User: A binder for Spore-associated protein A, from Actinomycetes, has to cover a surface where nonpolar side chains lie among polar and charged ones, burying the former without leaving the latter short of partners. How does an 80-residue minibinder approach this?

The target is: MRLFRKSLVTATATLAVLAGGAITASPASAAAYNGACGSGYGVVNSAHVPNNKGTVFLTYNYSNDYNCAVTVRNDPGTALPMNVALRRAGDESSAKYDPGSYTTYSGPVYVYGNDTCMDWGGVIDGDQAVRYATNCS

The starting binder is: MKLKDLKIEKIGMFEIFDYIFLPITLKDGSTLFVVYGKDGSIEVYFWDAKKDKKTELDYKDVVTKEEVKQLIKDYREENQ

Computed backbone of the complex, before any changes:
């Protein structure tokens, strides 16, 4: 069972500086999807990690029927224990994980899922969000 | 590197799907992730803060199954 992506990816280089004035809106300090799943993957679900720590995104690629998940921190900074997990619902043999000590996000992880429900979730420093049997295309 | 010889700062735990994950933060900022499956499997990954590298380790060089079970038990007792 693979628990780490081999390539640590790179996507952290996208921390383009938004040097700016005060943040005015406070509706959500939730981070937007960061694009780490790559071309062809679009967000189809999300879940907030408690204590406003971040968001788990579930994405899907209609060209190849892969699902991809990432856990994104709201407040990048000192590395924290994180994870993202994804599997076909109830099928542990399909499960992929990216546990690690990360500054910005965990993942991406990819699981094939044509016409099946997905279990997915993420962890940031002891808080987690997990969803079962969603997005049953 | 044996668990008993490490300079441990913090031991955490989280459970998701069929696995228990034990992030063990070392005093130098490195992290050891011990992963324990319901099937009794153990995997160990090391995140070296000084080299900015992660590596899968042979778990038998790091921990015994009994030690992993004791860590889980201790965490649950401390965090009931």
């Amino acid at each position: 069972m693979r628990l780490f992506r081999k390539s640590l990816v790179t996507a952290t280089a996208t921390l383009a500086v938004l040097a700016g004035g005060a943040i005015t809106a406070s509706p959500a300090s939730a981070a937007a999807y960061n694009g780490a799943c790559g071309s062809g993957y679009g967000v189809v679900n999300s879940a907030h990690v408690p204590n406003n720590k971040g968001t788990v995104f579930l994405t899907y690629n209609y060209s190849n029927d892969y699902n991809c998940a990432v856990t994104v921190r709201n407040d990048p900074g000192t590395a924290l224990p994180m994870n993202v997990a994804l599997r076909r619902a109830g099928d542990e043999s399909s499960a992929k994980y990216d546990p690690g000590s990360y500054t910005t996000y965990s993942g991406p992880v990819y699981v094939y899922g044509n016409d099946t429900c997905m279990d997915w979730g993420g962890v940031i420093d002891g808080d987690q969000a997990v969803r079962y049997a969603t997005n049953c295309s | 590197m044996k668990l008993k010889d490490l300079k441990i700062e913090k031991i955490g735990m989280f459970e998701i799907f069929d696995y228990i994950f034990l992030p063990i933060t070392l005093k130098d900022g490195s992290t050891l992730f011990v992963v324990y499956g319901k099937d009794g499997s153990i995997e160990v990954y090391f995140w070296d803060a000084k080299k900015d590298k992660k590596t899968e380790l042979d778990y038998k060089d790091v921990v015994t199954k009994e030690e992993v079970k004791q860590l889980i038990k201790d965490y649950r007792e401390e965090n009931q």

Reply: It presents strands and a loop rich in aromatic residues. All structures and outcomes here are computed, and none has been tested by experiment. Each round is compared with the template, the best design so far.

User: If we introduce Phe33Asn, should we expect the binder to improve?

Reply: No, expect a decline. On the binder's third strand, Phe33 rests against target Pro81, Pro99 and Gly100. Asparagine only grazes the last two, probably leaving this patch poorly covered.

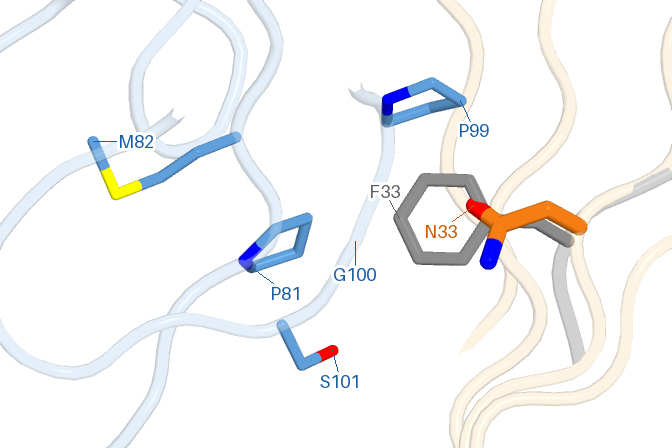
Phe33Asn near target Pro81, Pro99 and Gly100, with the old side chain gray, the new one orange and target residues blue. In every panel, a dashed line is a polar contact in that particular model; only those that persist from model to model count as bonds in the text.

User: Does Pro23Met leave the target more firmly bound?

Reply: No, the prediction is much less firmly. Either residue on the second strand meets target Pro81, but with methionine, binder Ile16 and Phe17 lose target Tyr97, and binder Tyr45 loses target Phe4. The longer side chain may disturb the fit elsewhere.

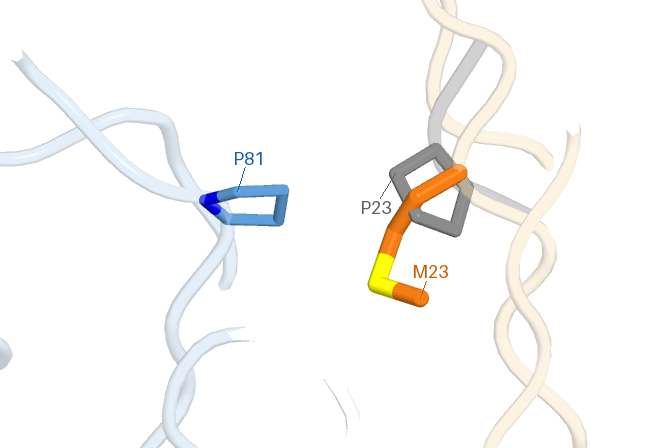
Pro23Met beside target Pro81.

User: Should Phe21Leu go into affinity maturation?

Reply: No, it is predicted to undermine binding severely. Binder Phe21, on the second strand, lies against target Tyr97 and Pro99. Leucine keeps Pro99 but trades Tyr97 for target Asn83, and the binder shifts, suggesting that the phenyl ring helps seat it.

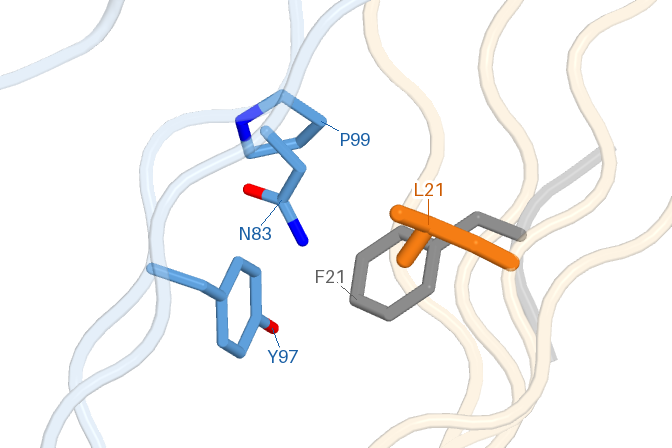
Phe21Leu among target Asn83, Tyr97 and Pro99.

User: Is Lys54Leu predicted to improve on the template?

Reply: No, it is a step backward. From the fifth strand, binder Lys54 forms a salt bridge with target Asp98 and touches target Phe4. Leucine loses both and merely brushes target Pro99, so the missing charge is a likely cause.

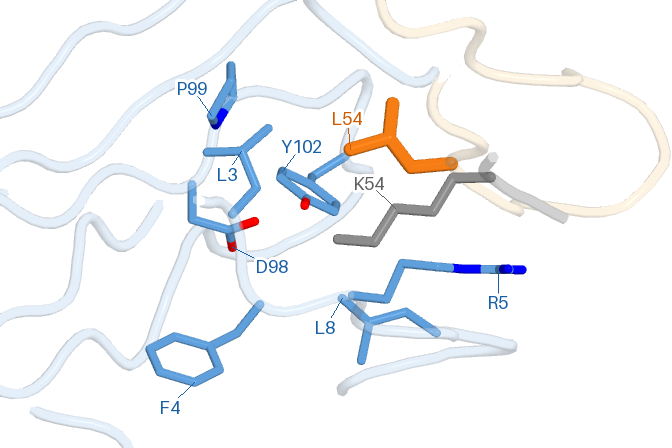
Lys54Leu with target Phe4, Asp98, Pro99 and Tyr102.

User: Is the Phe14Tyr variant a stronger binder than the template, or a weaker one?

Reply: A much stronger one in the prediction, and it becomes the template. This first-strand ring still contacts target Asn83 and Val123, and now hydrogen-bonds to Asn83. Meanwhile, target Tyr97 exchanges binder Ile16 and Phe17 for packing with binder Val35 and a hydrogen bond from binder Glu43. The gain could reflect this rearrangement as well as the hydroxyl.

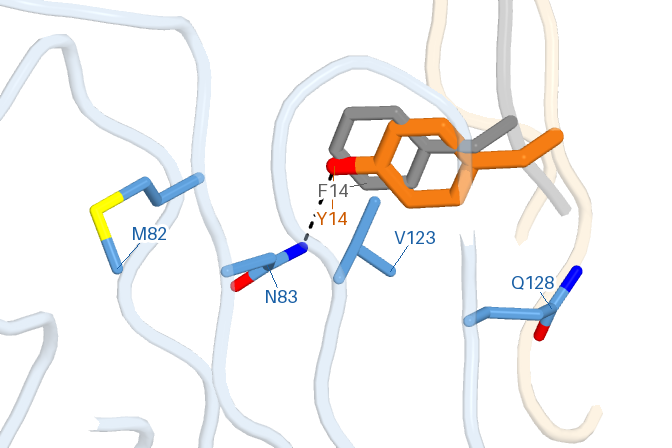
Phe14Tyr beside target Asn83 and Val123.

User: Choose one label for Tyr14Ser: beneficial, detrimental or neutral.

Reply: Detrimental, as modelled. Serine still touches target Val123 but loses both the packing and the hydrogen bond with target Asn83. A hydroxyl on so short a side chain apparently cannot stand in for the ring.

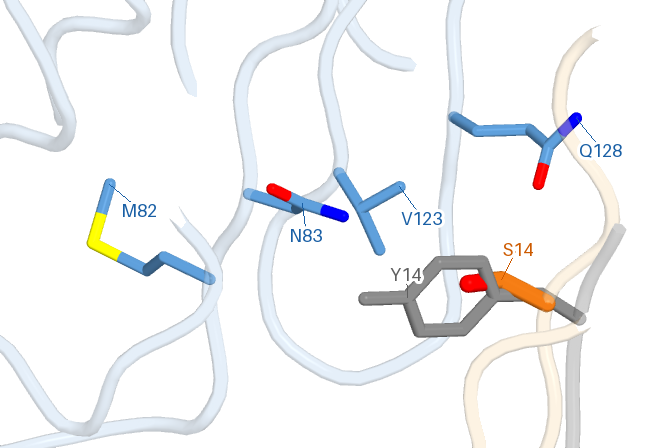
Tyr14Ser beside target Asn83 and Val123.

User: Should we expect an improvement from Ile16Ala?

Reply: No, expect a steep decline. On the first strand, binder Ile16 nestles against target Ala85 and Val123. Alanine leaves both and touches target Tyr97, which loses binder Val35 and Glu43. A methyl group seems too small for this nonpolar patch.

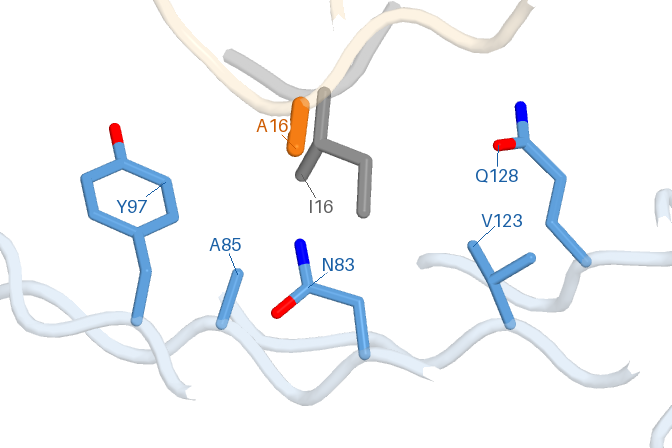
Ile16Ala among target Ala85, Tyr97 and Val123.

User: Does Phe33His hold the target more firmly than the template does?

Reply: Yes, more firmly by prediction, so it joins Tyr14 in the template. Histidine preserves the contacts with target Pro81, Pro99 and Gly100 while hydrogen-bonding to the side chain and backbone of target Ser101. A flat ring with polar nitrogens plausibly suits prolines bordered by a serine.

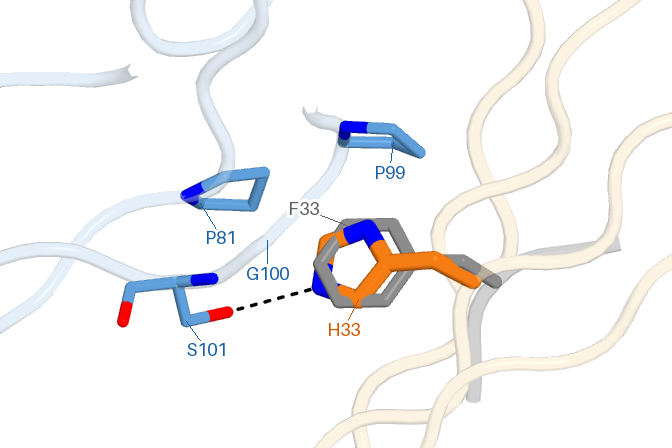
Phe33His with target Pro81, Pro99, Gly100 and Ser101.

User: Does Thr31Val belong in affinity maturation?

Reply: No, it is expected to weaken binding. Binder Thr31, on the third strand, hydrogen-bonds to target Ser101. Valine has a similar shape but no hydroxyl, so it only rests there, and binder His33 also loses its bond to that serine's side chain. Together these losses may explain the decline.

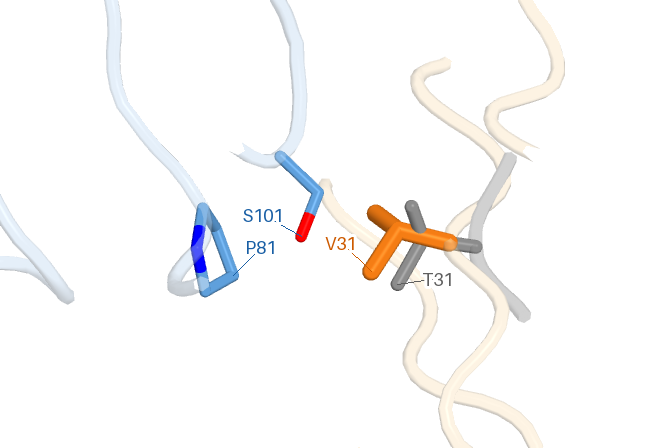
Thr31Val near target Pro81 and Ser101.

User: Is Ile16Tyr predicted to be an improvement?

Reply: No, a step backward. Tyrosine keeps target Ala85 and Val123, reaches further across their neighbours, and hydrogen-bonds to the backbone of target Gly122 and Ala129. However, binder Phe17 loses target Trp120, and binder Tyr19 loses target Ala95 and its bond to target Glu92. Accommodating the ring may cost more than it returns.

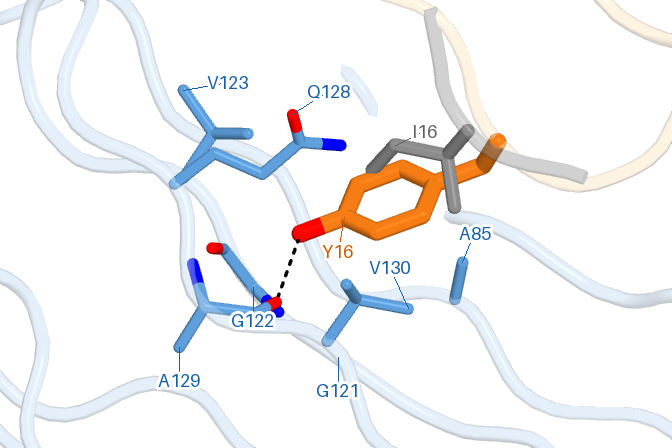
Ile16Tyr among target Ala85, Gly122, Val123 and Ala129.

User: Which describes Pro23Asp better, a stronger binder or a weaker one?

Reply: A stronger one, as computed, and Asp23 enters the template. Aspartate sits against target Pro81 just as proline does, while binder Trp47 loses a hydrogen bond to the backbone of target Ser101. These contacts do not explain the gain.

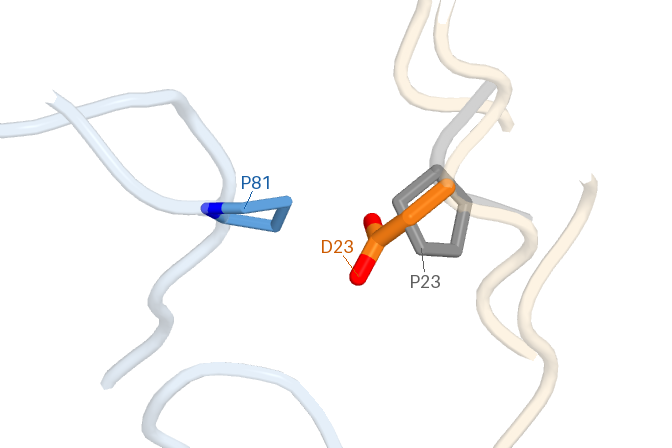
Pro23Asp beside target Pro81.

User: Is Val35Tyr beneficial, detrimental or neutral?

Reply: Strongly detrimental, by prediction. Binder Val35, on the third strand, leans on target Tyr97, whereas tyrosine meets target Pro99 instead. Binder Tyr19 loses packing with target Glu92 and Ala95, and binder His33 with target Pro81, suggesting that the extra bulk unsettles the interface.

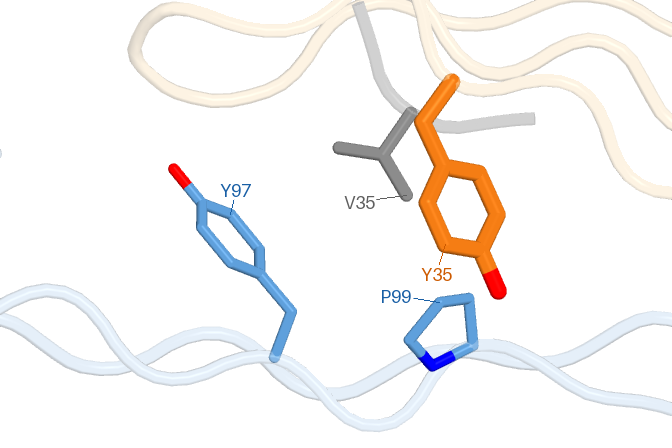
Val35Tyr near target Tyr97 and Pro99.

User: If we introduce Tyr19Val, should the binder improve?

Reply: No, expect no meaningful difference, so the template stays. On the second strand, binder Tyr19 contacts target Glu92, Ala95 and Tyr97 and bonds to the Glu92 backbone. Valine keeps only Tyr97. The salt bridge from binder Asp18 to target Arg87 also goes, but new contacts, including one from binder Lys38 to target Glu92, may compensate.

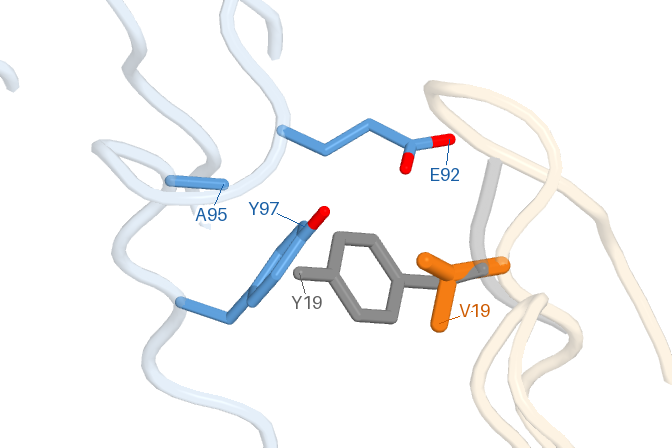
Tyr19Val with target Glu92, Ala95 and Tyr97.

User: Does Glu15Gly leave the target bound more firmly?

Reply: No, about as firmly in the model, and it is not kept. Binder Glu15, on the first strand, only skims target Gln128, and glycine makes a backbone hydrogen bond to it. The side chain seems to contribute little.

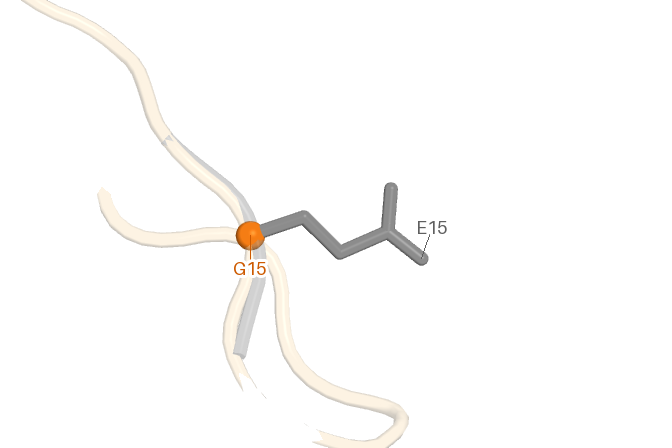
Glu15Gly, with no target residue close enough to be drawn.

User: With Asp23 now in the binder, should Thr31Val go into affinity maturation?

Reply: It is optional, since predicted binding is about the same, and the template keeps threonine. The hydrogen bond to target Ser101 disappears again, but here binder His33 retains its own bond and gains packing against that serine, which may cushion the loss.

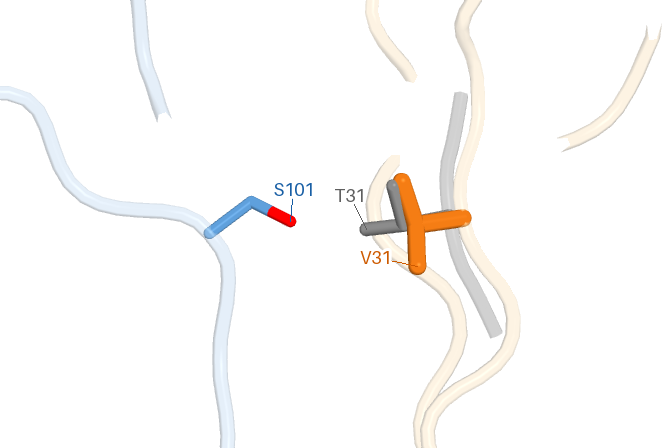
Thr31Val beside target Ser101.

User: Is Glu15Gln predicted to improve on the template?

Reply: No, it is roughly equal and is not adopted. Both residues make only glancing contact with target Gln128. Binder Phe17 loses target Trp120, and binder Asp18 its salt bridge to target Arg87, at no evident cost.

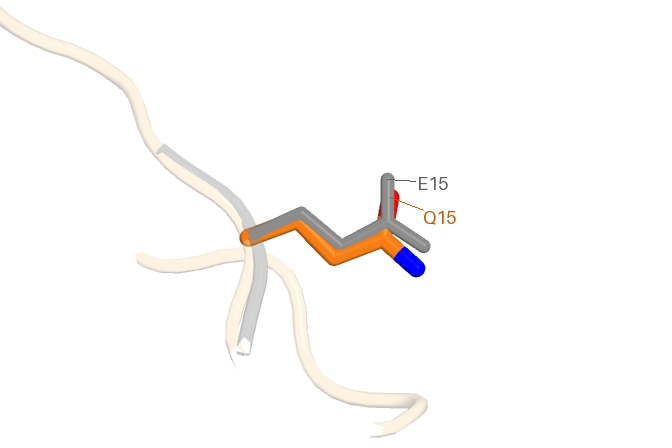
Glu15Gln, with no target residue near enough to show.

User: Does the reversal His33Phe give a stronger binder or a weaker one?

Reply: Neither; predicted binding is equivalent, and His33 stays. Phenylalanine covers target Pro81, Pro99 and Gly100 and replaces the hydrogen bond to target Ser101 with packing. Histidine's earlier advantage thus seems to depend on the surrounding sequence, with a ring being the steadier need.

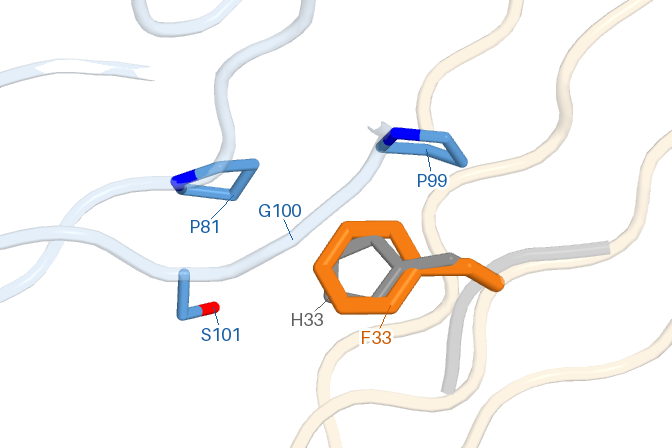
His33Phe with target Pro81, Pro99, Gly100 and Ser101.

User: Which label fits Phe21His: beneficial, detrimental or neutral?

Reply: Detrimental, by a large predicted margin. Packing against target Tyr97 and Pro99 gives way to faint contact with target Asn83 and Tyr97. The binder shifts, and its Tyr19 loses target Ala95 and Tyr97. Since leucine also fares badly, this position appears to need a side chain both aromatic and nonpolar.

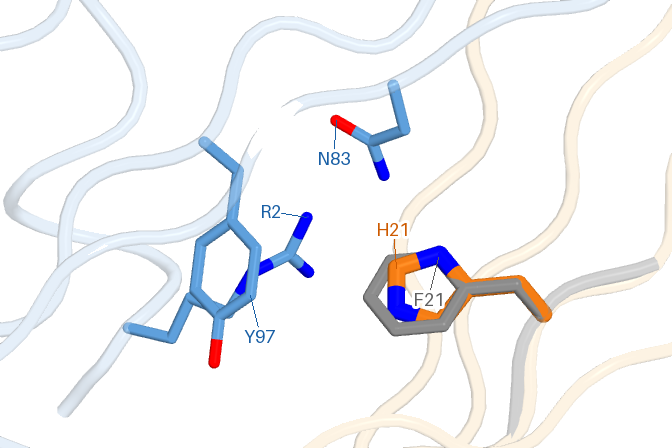
Phe21His near target Arg2, Asn83 and Tyr97, with the old binder laid onto the new pose.

User: Should we expect the reversal Tyr14Phe to improve the binder?

Reply: No, expect little difference, so Tyr14 stays. Phenylalanine loses the hydrogen bond to target Asn83 but keeps target Val123 and adds target Gly126, Asp127 and Gln128, while binder Lys10 pairs with target Asp125. In this template, other contacts can apparently replace the hydroxyl's.

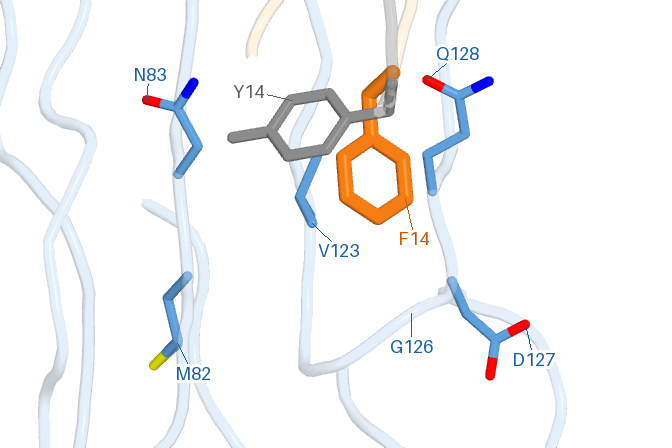
Tyr14Phe among target Asn83, Val123, Gly126, Asp127 and Gln128.

User: Which design is best overall?

Reply: The one carrying Phe14Tyr, Pro23Asp and Phe33His. It is predicted to be far better than the start, with a confidently modelled interface.

Its sequence is: MKLKDLKIEKIGMYEIFDYIFLDITLKDGSTLHVVYGKDGSIEVYFWDAKKDKKTELDYKDVVTKEEVKQLIKDYREENQ

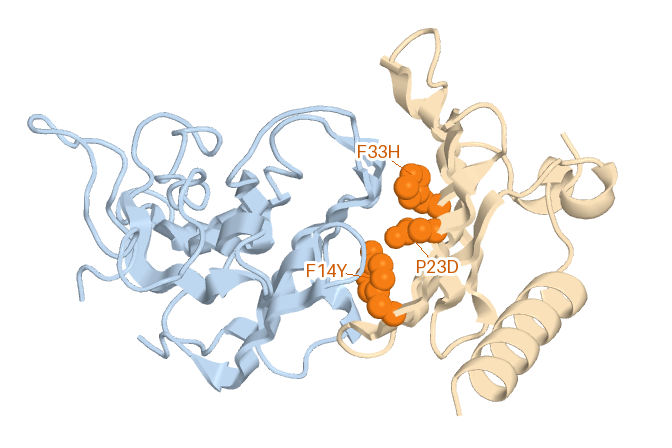
The final complex, with the target pale blue, the binder pale orange and side chains that differ from the start as orange spheres.

User: What does this target want from a binder?

Reply: The predictions favor a closely fitted nonpolar centre: binder Phe21 on target Tyr97 and Pro99, binder Ile16 on target Ala85, and a compact binder Val35 against Tyr97. Binder Phe17 also packs broadly, around target Ala85, Trp120 and Tyr132, though no round tests it.

They favor rings at binder positions 14 and 33. Tyrosine and histidine there add hydrogen bonds to target Asn83 and Ser101, respectively, although phenylalanine at either position does about as well in the final design. They also favor binder Lys54 opposite target Asp98 and, for unclear reasons, aspartate at binder position 23. Binder positions 15 and 19 tolerate the changes tried, while the value of binder Thr31 depends on context.

In the binder, they argue against leucine or histidine at 21, alanine or tyrosine at 16, tyrosine at 35, methionine at 23, leucine at 54, and small polar replacements for the rings at 14 and 33. Extra contacts at one position seem to help only if the rest of the interface stays well seated.